Q: The target is a HicA family toxin from a Methanospirillum type II toxin-antitoxin system.

Target: MPSRKFVALLTKGNARLIRQRGTSHAIFERISGGIKYHAPVVMAKDELSSHYMLIVLRQLGFTDDEIEDLLG

Starting nanobody, numbered sequentially: QVQLQESGGGLVQAGGSLRLSCAVSGSDYEILITGWYRQAPGKQREFVASINVFDGTNYRDSVKGRFTISRDNAKNTVYLQMNSLKPEDTAVYYCNADAIYLDRPGLLGEYWGQGTQVTVSS

Here is the predicted structure of the unmutated complex.
């Protein structure tokens, strides 16, 4: 899926961009259960792999159930 | 605490090459993104290149094909190989990193080196 769609899903899951590094790298933060999680996200790519998206989601503290609900 | 040390700057003629190094020291951290920024006199600091923890790379358009960022995890060092250098590349180059501490969840830090001068003569 494109980066813009993945970023929309991250936002729906309460992750937000907190720091921009150049044109395509950003740090997202998600707060869940009182814990802050951080992951780098590629912002301007036409196609992200499922493997990459799962690694980012897990690093942002999404559980397997939350990932299933978010992705559908 | 994470510390960054740049090296490899200097004076080079146009068309030449330099390799910058950024050695990262400290314990109990994970680096999320490491990158290079540069600042010429009288100009704003600008992004040059970055590499993230997943080996994804990103480059300023004006350096694509000429500069290559890479990482050696065994040495905790990030490199910027700069080829086909132009006078417009003259600047102080800064290493930058975003890191989290593994023993203090939720603590995100931003770190900068002191900079290394790159001068490209025509």
């Amino acid at each position: 899926m494109p980066s813009r769609k993945f970023v929309a899903l991250l936002t729906k899951g309460n992750a937000r961009l907190i720091r921009q590094r150049g044109t395509s790298h950003a740090i997202f933060e998600r707060i869940s259960g009182g814990i802050k999680y951080h992951a780098p996200v590629v912002m301007a790519k036409d196609e992200l792999s499922s493997h990459y998206m799962l690694i980012v989601l897990r690093q942002l503290g999404f559980t397997d159930d939350e990932i299933e609900d978010l992705l559908g | 605490q994470v510390q960054l040390q740049e090296s490899g700057g200097g004076l080079v003629q146009a068309g030449g090459s330099l390799r910058l190094s950024c050695a990262v020291s400290g314990s109990d951290y994970e680096i999320l993104i490491t990158g290079w920024y540069r600042q010429a006199p009288g100009k704003q600091r600008e992004f040059v290149a970055s590499i993230n923890v997943f080996d994804g790379t990103n480059y300023r358009d004006s350096v694509k094909g000429r500069f290559t960022i890479s990482r050696d995890n065994a040495k905790n060092t990030v490199y910027l190989q700069m080829n086909s250098l132009k006078p417009e590349d003259t600047a102080v180059y800064y290493c930058n990193a975003d890191a989290i501490y593994l023993d203090r969840p939720g603590l995100l830090g931003e770190y900068w080196g002191q900079g290394t001068q790159v001068t490209v003569s025509s």

All structures and effects of sequence changes here are computed predictions, not measurements.

What do the nanobody replacements Asn52→Asp, Gly56→Val and Asn58→Asp in CDR2 do, with Gly106→Asp in CDR3?

A: They are predicted to improve binding, and become the working design. Asp52 takes over from Ser50 in hydrogen bonding to target His25, while Val56 adds nonpolar bulk against target His25 and Val42. Asn58 bonded only to target Ser24; Asp58 accepts hydrogen bonds from the backbone and side chains of both Thr23 and Ser24. Asp106 meets target Lys36, a complementary charge. The four share the credit.

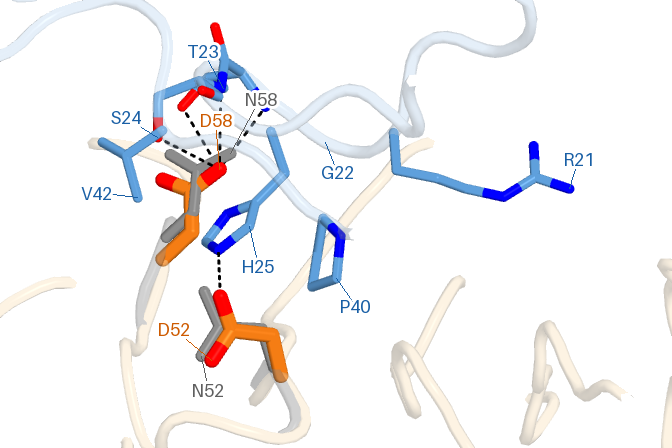
Asn58→Asp and Asn52→Asp near Thr23, Ser24 and His25, with old side chains gray, new ones orange and target residues blue. Dashes in these pictures mark polar contacts in a single prediction; the text follows the consensus of the predictions, so the two can differ.

Q: What about Ile33→Trp in CDR1 with Val53→Ile?

A: This mutant is more likely to bind, by the model, and both replacements are kept. Trp33 gives up isoleucine's contacts with target Ile27 and Pro40 but retains Arg21 and His25, plausible partners for a broad aromatic ring. Ile53 stays on target Pro40 and extends to Gln59.

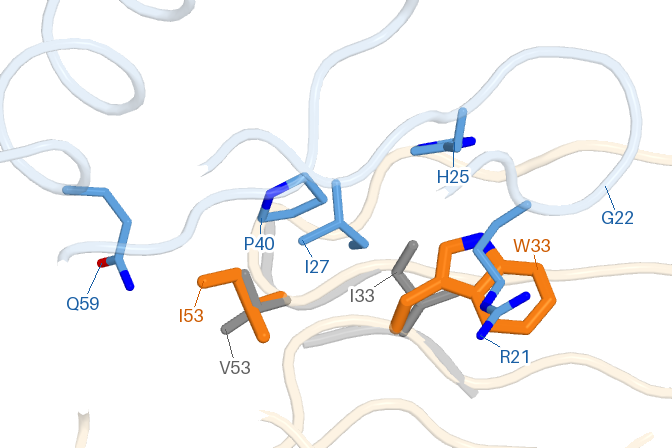
Ile33→Trp and Val53→Ile with target Arg21, His25, Pro40 and Gln59.

Q: And Asp58→Gly with Asp98→Glu in CDR3?

A: The pair is predicted to impair binding, so it is dropped. Glu98 preserves the salt bridges to target Arg19 and Arg21. Gly58 loses every hydrogen bond to target Thr23 and Ser24, which seems the likelier cost.

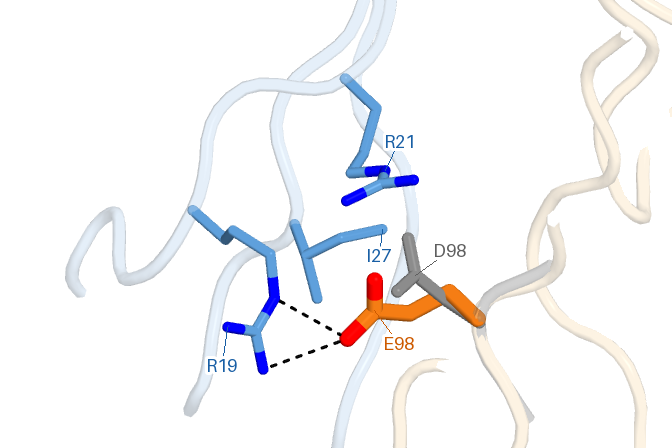
Asp98→Glu beside target Arg19, Arg21 and Ile27.

Q: How does Leu32→Phe in CDR1 fare with Ser50→Gly, Asp58→Met and Asp106→Tyr?

A: The mutant is far less likely to bind, by the model. Met58 lies against the target's Thr23–Ser24 loop without aspartate's hydrogen bonds. Phe32 keeps target His38 but loses Ile27, Gly50 gives up a marginal contact, and Tyr106 meets target Lys36 without a negative charge. Several losses may add up.

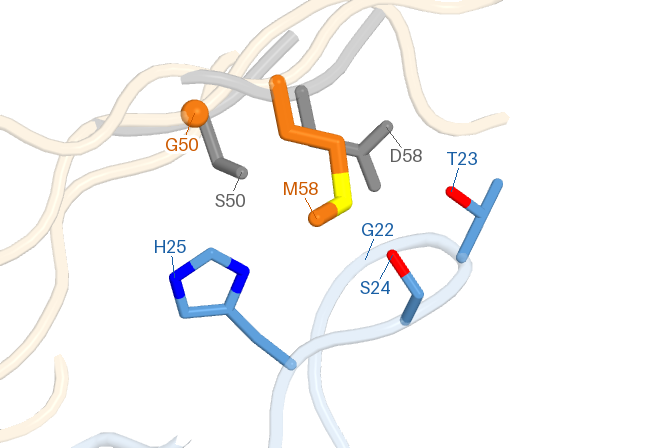
Asp58→Met and Ser50→Gly near target Thr23, Ser24 and His25.

Q: What of Ile100→Val and Leu107→Asp, both in CDR3?

A: They are predicted to be advantageous and join the working design. The smaller Val100 settles against target His38, which isoleucine only grazed. Position 107 has no lasting target contact either way, so the contacts cannot explain any part it plays.

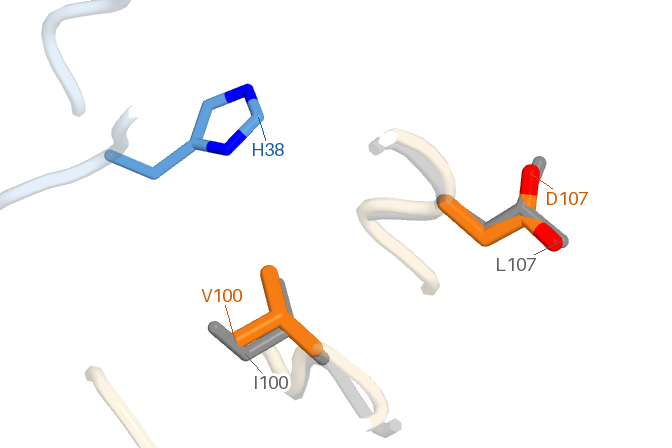
Ile100→Val and Leu107→Asp with target His38.

Q: And Arg104→Glu with Glu110→Asp in the same loop?

A: Both are predicted to be tolerated, without gain, so the working design stands. Position 104 stays clear of the target. Asp110 keeps the salt bridge to target Arg21, suggesting either acid can serve.

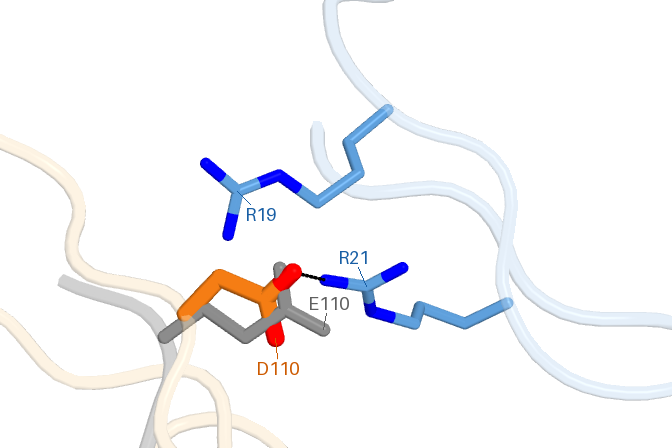
Glu110→Asp near target Arg19 and Arg21.

Q: What happens with Phe54→Ile in CDR2 and Glu110→Gln?

A: This is predicted to impair binding severely. Phe54 spans target Pro40 and the helix residues Ile55, Val56 and Gln59, whereas the smaller isoleucine reaches only Tyr52 and Ile55. Neutral Gln110 forfeits the salt bridge to target Arg21. Either loss could be responsible.

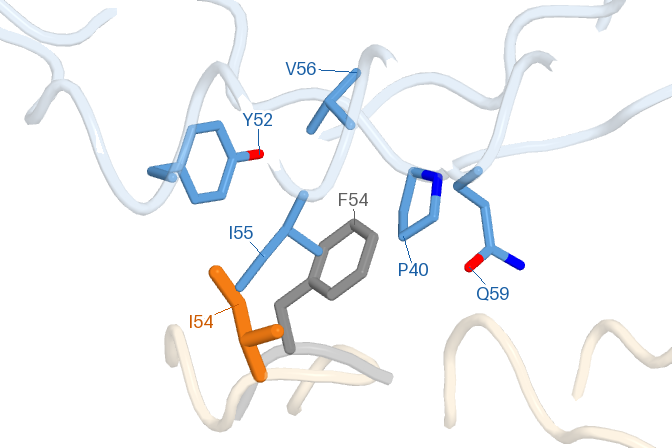
Phe54→Ile with target Pro40, Tyr52, Ile55, Val56 and Gln59.

Q: How about Leu32→Ala, Ile53→Leu, Phe54→Trp and Asp106→Gly?

A: The set is predicted to be highly damaging. Trp54 still covers the target helix and Leu53 still meets target Pro40. Ala32, however, is too short to hold target Ile27 and His38, and Gly106 trades target Lys36 for a backbone hydrogen bond to His38. Those losses may explain it, though tryptophan is not cleared.

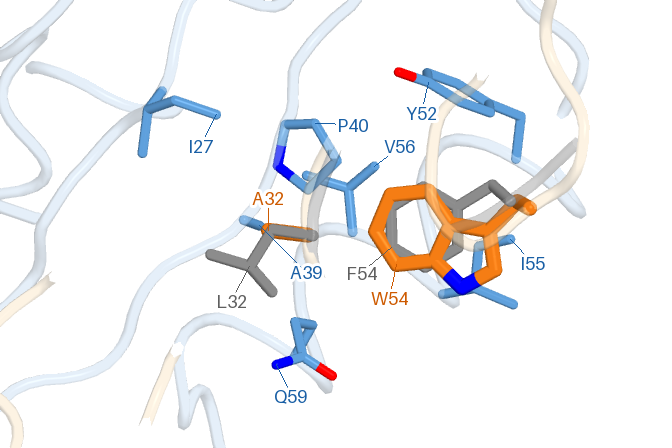
Phe54→Trp and Leu32→Ala with target Ile27, Pro40 and Ile55.

Q: What do Thr57→Ile in CDR2 and Leu102→Arg in CDR3 do?

A: Predicted binding is about unchanged, and neither is kept. Neither position engages the target before or after, which probably explains the tolerance.

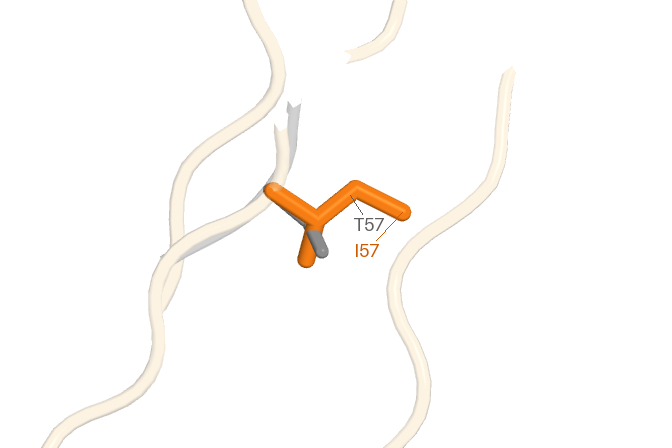
Thr57→Ile, with no target residue close enough to draw.

Q: And Trp33→Tyr with Ile53→Pro?

A: By the model, this mutant is much less likely to bind. Tyr33 retains target Arg21 and His25 and adds a hydrogen bond to the Gly22 backbone. Pro53 stays on target Pro40, but neighboring Phe54 slips off Pro40 and Gln59. Proline's rigid backbone may distort CDR2, and the smaller ring at 33 may also cost something.

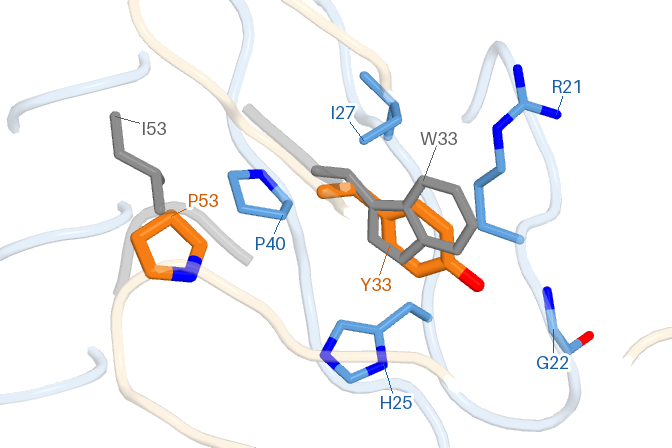
Trp33→Tyr and Ile53→Pro near target Arg21, Gly22, His25 and Pro40.

Q: What about Leu32→Asp, Phe54→Gly, Val100→Leu and Leu108→Ser?

A: They are predicted to be severely damaging. No reliable binding arrangement emerges, so new contacts are unknown. Leu32 had covered target Ile27 and His38, Phe54 the helix, and CDR3's Leu108 target Ile18, Arg19 and His38. Stripping three hydrophobic anchors probably outweighs enlarging Val100.

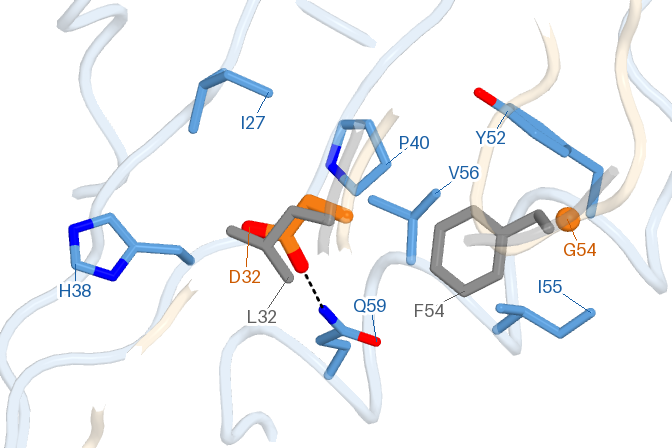
Leu32→Asp and Phe54→Gly with target Ile27, His38, Pro40 and Ile55.

Q: How do Trp33→Tyr, Asp52→Ser, Val56→Gly and Glu110→Asp fare?

A: Together they are predicted to impair binding greatly. Tyr33 and Asp110 keep their predecessors' partners. Ser52 loses the hydrogen bond to target His25, and Gly56 gives up valine's packing against target His25, Val42 and Tyr52. A looser hold around His25 is a plausible cause.

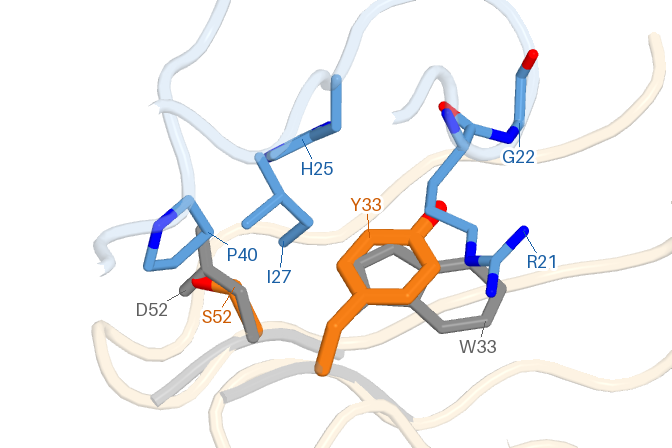
Trp33→Tyr and Asp52→Ser near target Arg21, His25 and Pro40.

Q: And Ser50→Ala with Phe54→Tyr?

A: These are predicted to be tolerated, leaving the working design as it is. Ser50 was only brushing target His25, so alanine has little to lose. Tyr54 covers much the same hydrophobic patch as phenylalanine, exchanging target Gln59 for Tyr52.

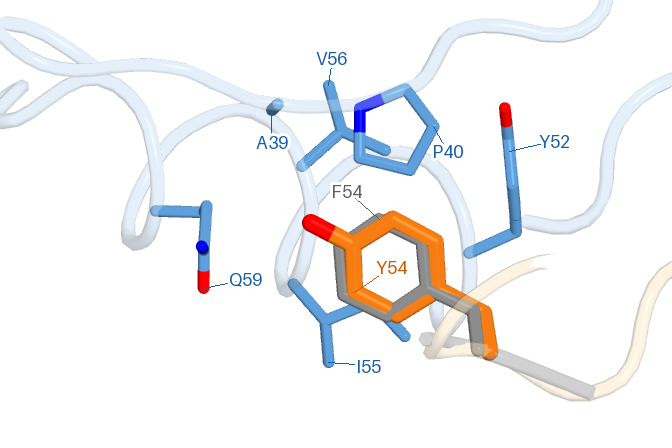
Phe54→Tyr with target Pro40, Tyr52, Ile55 and Val56.

Q: What follows from Trp33→Gly and Asp52→Glu?

A: The model makes binding far less likely. Gly33 offers a backbone hydrogen bond to target Arg21, but no ring to lie against it or His25. Glu52 loses His25 despite keeping its charge, so length may matter here. Nanobody Glu110 also loses its salt bridge.

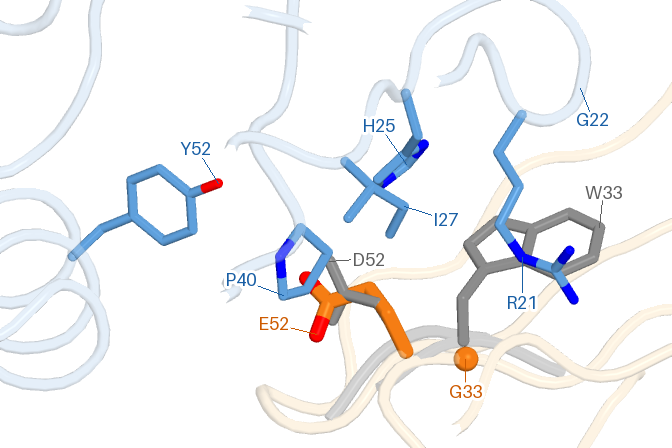
Asp52→Glu and Trp33→Gly near target Arg21, His25 and Pro40.

Q: What about Leu32→Val, Asp98→Asn, Leu108→Phe and Glu110→Leu?

A: The combination is predicted to be very damaging, and the model cannot place the nanobody with confidence. Both acids that paired with target Arg19 and Arg21 are neutralized, a likely cause, though resizing the two leucines on target His38 could contribute.

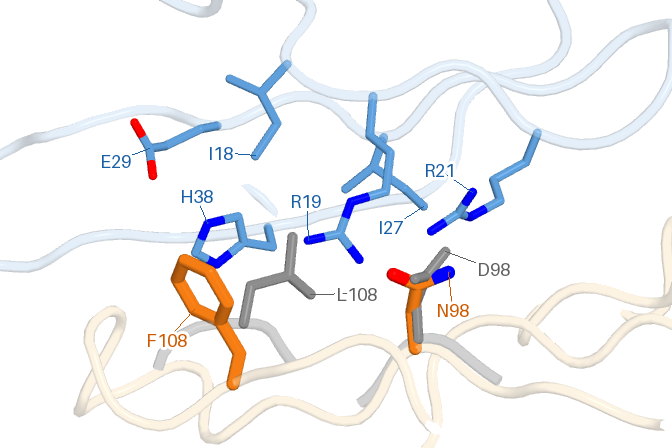
Leu108→Phe and Asp98→Asn, laid onto the earlier design's pose, near target Ile18, Arg19, Arg21 and His38.

Q: And Asp98→Gly with Pro105→Val in CDR3?

A: A large impairment of binding is predicted. Gly98 abandons both arginine salt bridges, while nanobody Leu32 loses target Ile27 and Trp33 loses target His25. Position 105 is peripheral with either residue, so the missing acid is the stronger suspect.

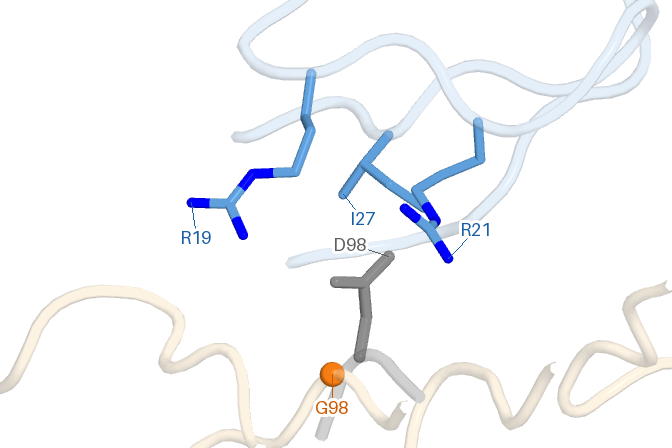
Asp98→Gly beside target Arg19, Arg21 and Ile27.

Q: What do Glu30→His in CDR1, Asp52→Tyr, Ile53→Phe and Asp58→Trp do?

A: This mutant is much less likely to bind, by the model, and its pose shifts. His30 preserves a hydrogen bond to target Gln59, but the three new aromatics in CDR2 move against the target helix. The aspartates' bonds to target Thr23, Ser24 and His25 vanish, suggesting that bulk cannot replace them.

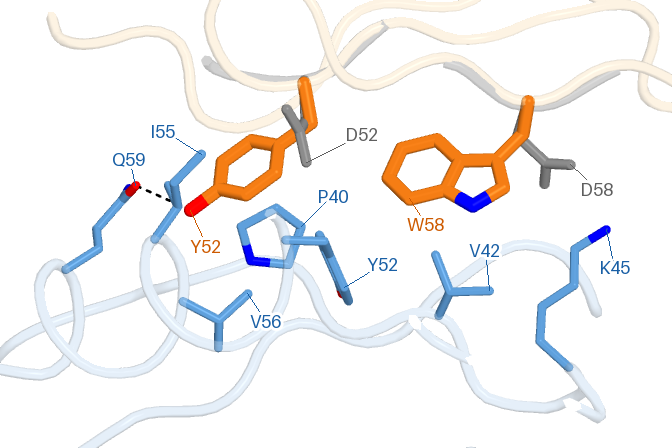
Asp52→Tyr and Asp58→Trp, with the old binder laid onto the new pose, near target Pro40, Val42, Tyr52 and Gln59.

Q: How about Asn96→Glu and Gly109→Tyr in CDR3?

A: They are predicted to be neutral and are not kept. Glu96 turns a faint contact with target Arg21 into a salt bridge, while position 109 still only skims target Arg19. Nanobody Asp98 and Glu110 already pair with Arg21, so another acid may be redundant.

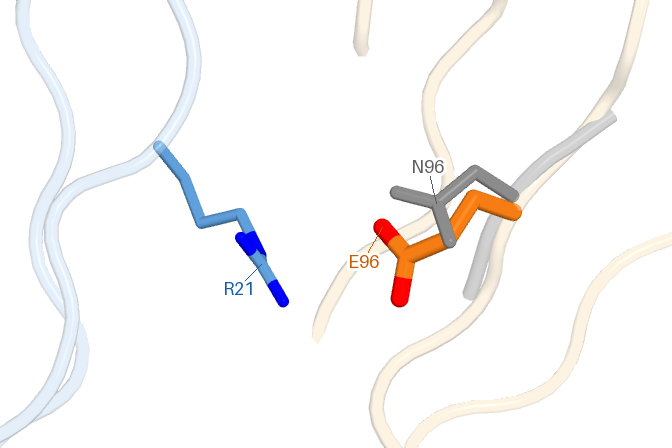
Asn96→Glu beside target Arg21.

Q: And Trp33→Tyr with Asp58→Asn?

A: The pair is predicted to impair binding sharply. Tyr33 keeps target Arg21 and His25, but Asn58 holds only Ser24, and nanobody framework residue Phe47 leaves target Gly22 and Thr23. A carboxylate probably suits this loop's hydrogen bond donors better than an amide, though Tyr33 appears only in poorly rated mutants and may share the blame.

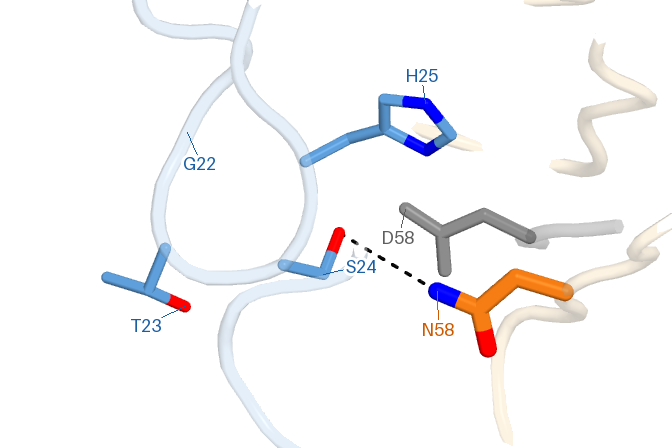
Asp58→Asn near target Gly22, Thr23, Ser24 and His25.

Q: Which design is best overall?

A: It is the working design carrying Ile33→Trp, Asn52→Asp, Val53→Ile, Gly56→Val, Asn58→Asp, Ile100→Val, Gly106→Asp and Leu107→Asp. By the model, it is far more likely to bind than the start, with a confidently predicted interface.

Final sequence: QVQLQESGGGLVQAGGSLRLSCAVSGSDYEILWTGWYRQAPGKQREFVASIDIFDVTDYRDSVKGRFTISRDNAKNTVYLQMNSLKPEDTAVYYCNADAVYLDRPDDLGEYWGQGTQVTVSS

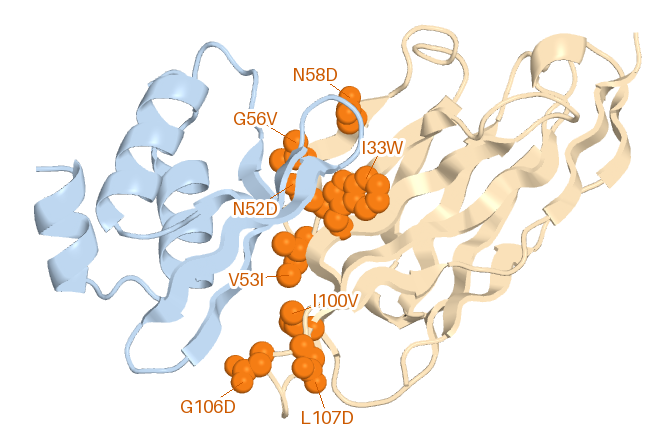
The final complex, with the target pale blue, the binder pale orange and side chains differing from the start as orange spheres.

Q: What does this target want from a binder?

A: Replacements always came in groups, so individual preferences are inferences. The predictions favor acids at nanobody positions 98 and 110 for target Arg19 and Arg21, and short aspartates at 58 and 52 for the target's Thr23–Ser24 loop and His25. Asp106 suits target Lys36.

They also favor tryptophan at 33 against target Arg21 and His25, and phenylalanine or tyrosine at 54 across target Pro40 and the helix. Aliphatic side chains complete the fit: Leu32, Val100 and Leu108 around target His38, Ile53 on target Pro40, and Val56 by target His25 and Val42.

The predictions argue against removing those acids, shrinking the hydrophobic anchors, or putting proline at 53 or bulky aromatics at 52 and 58.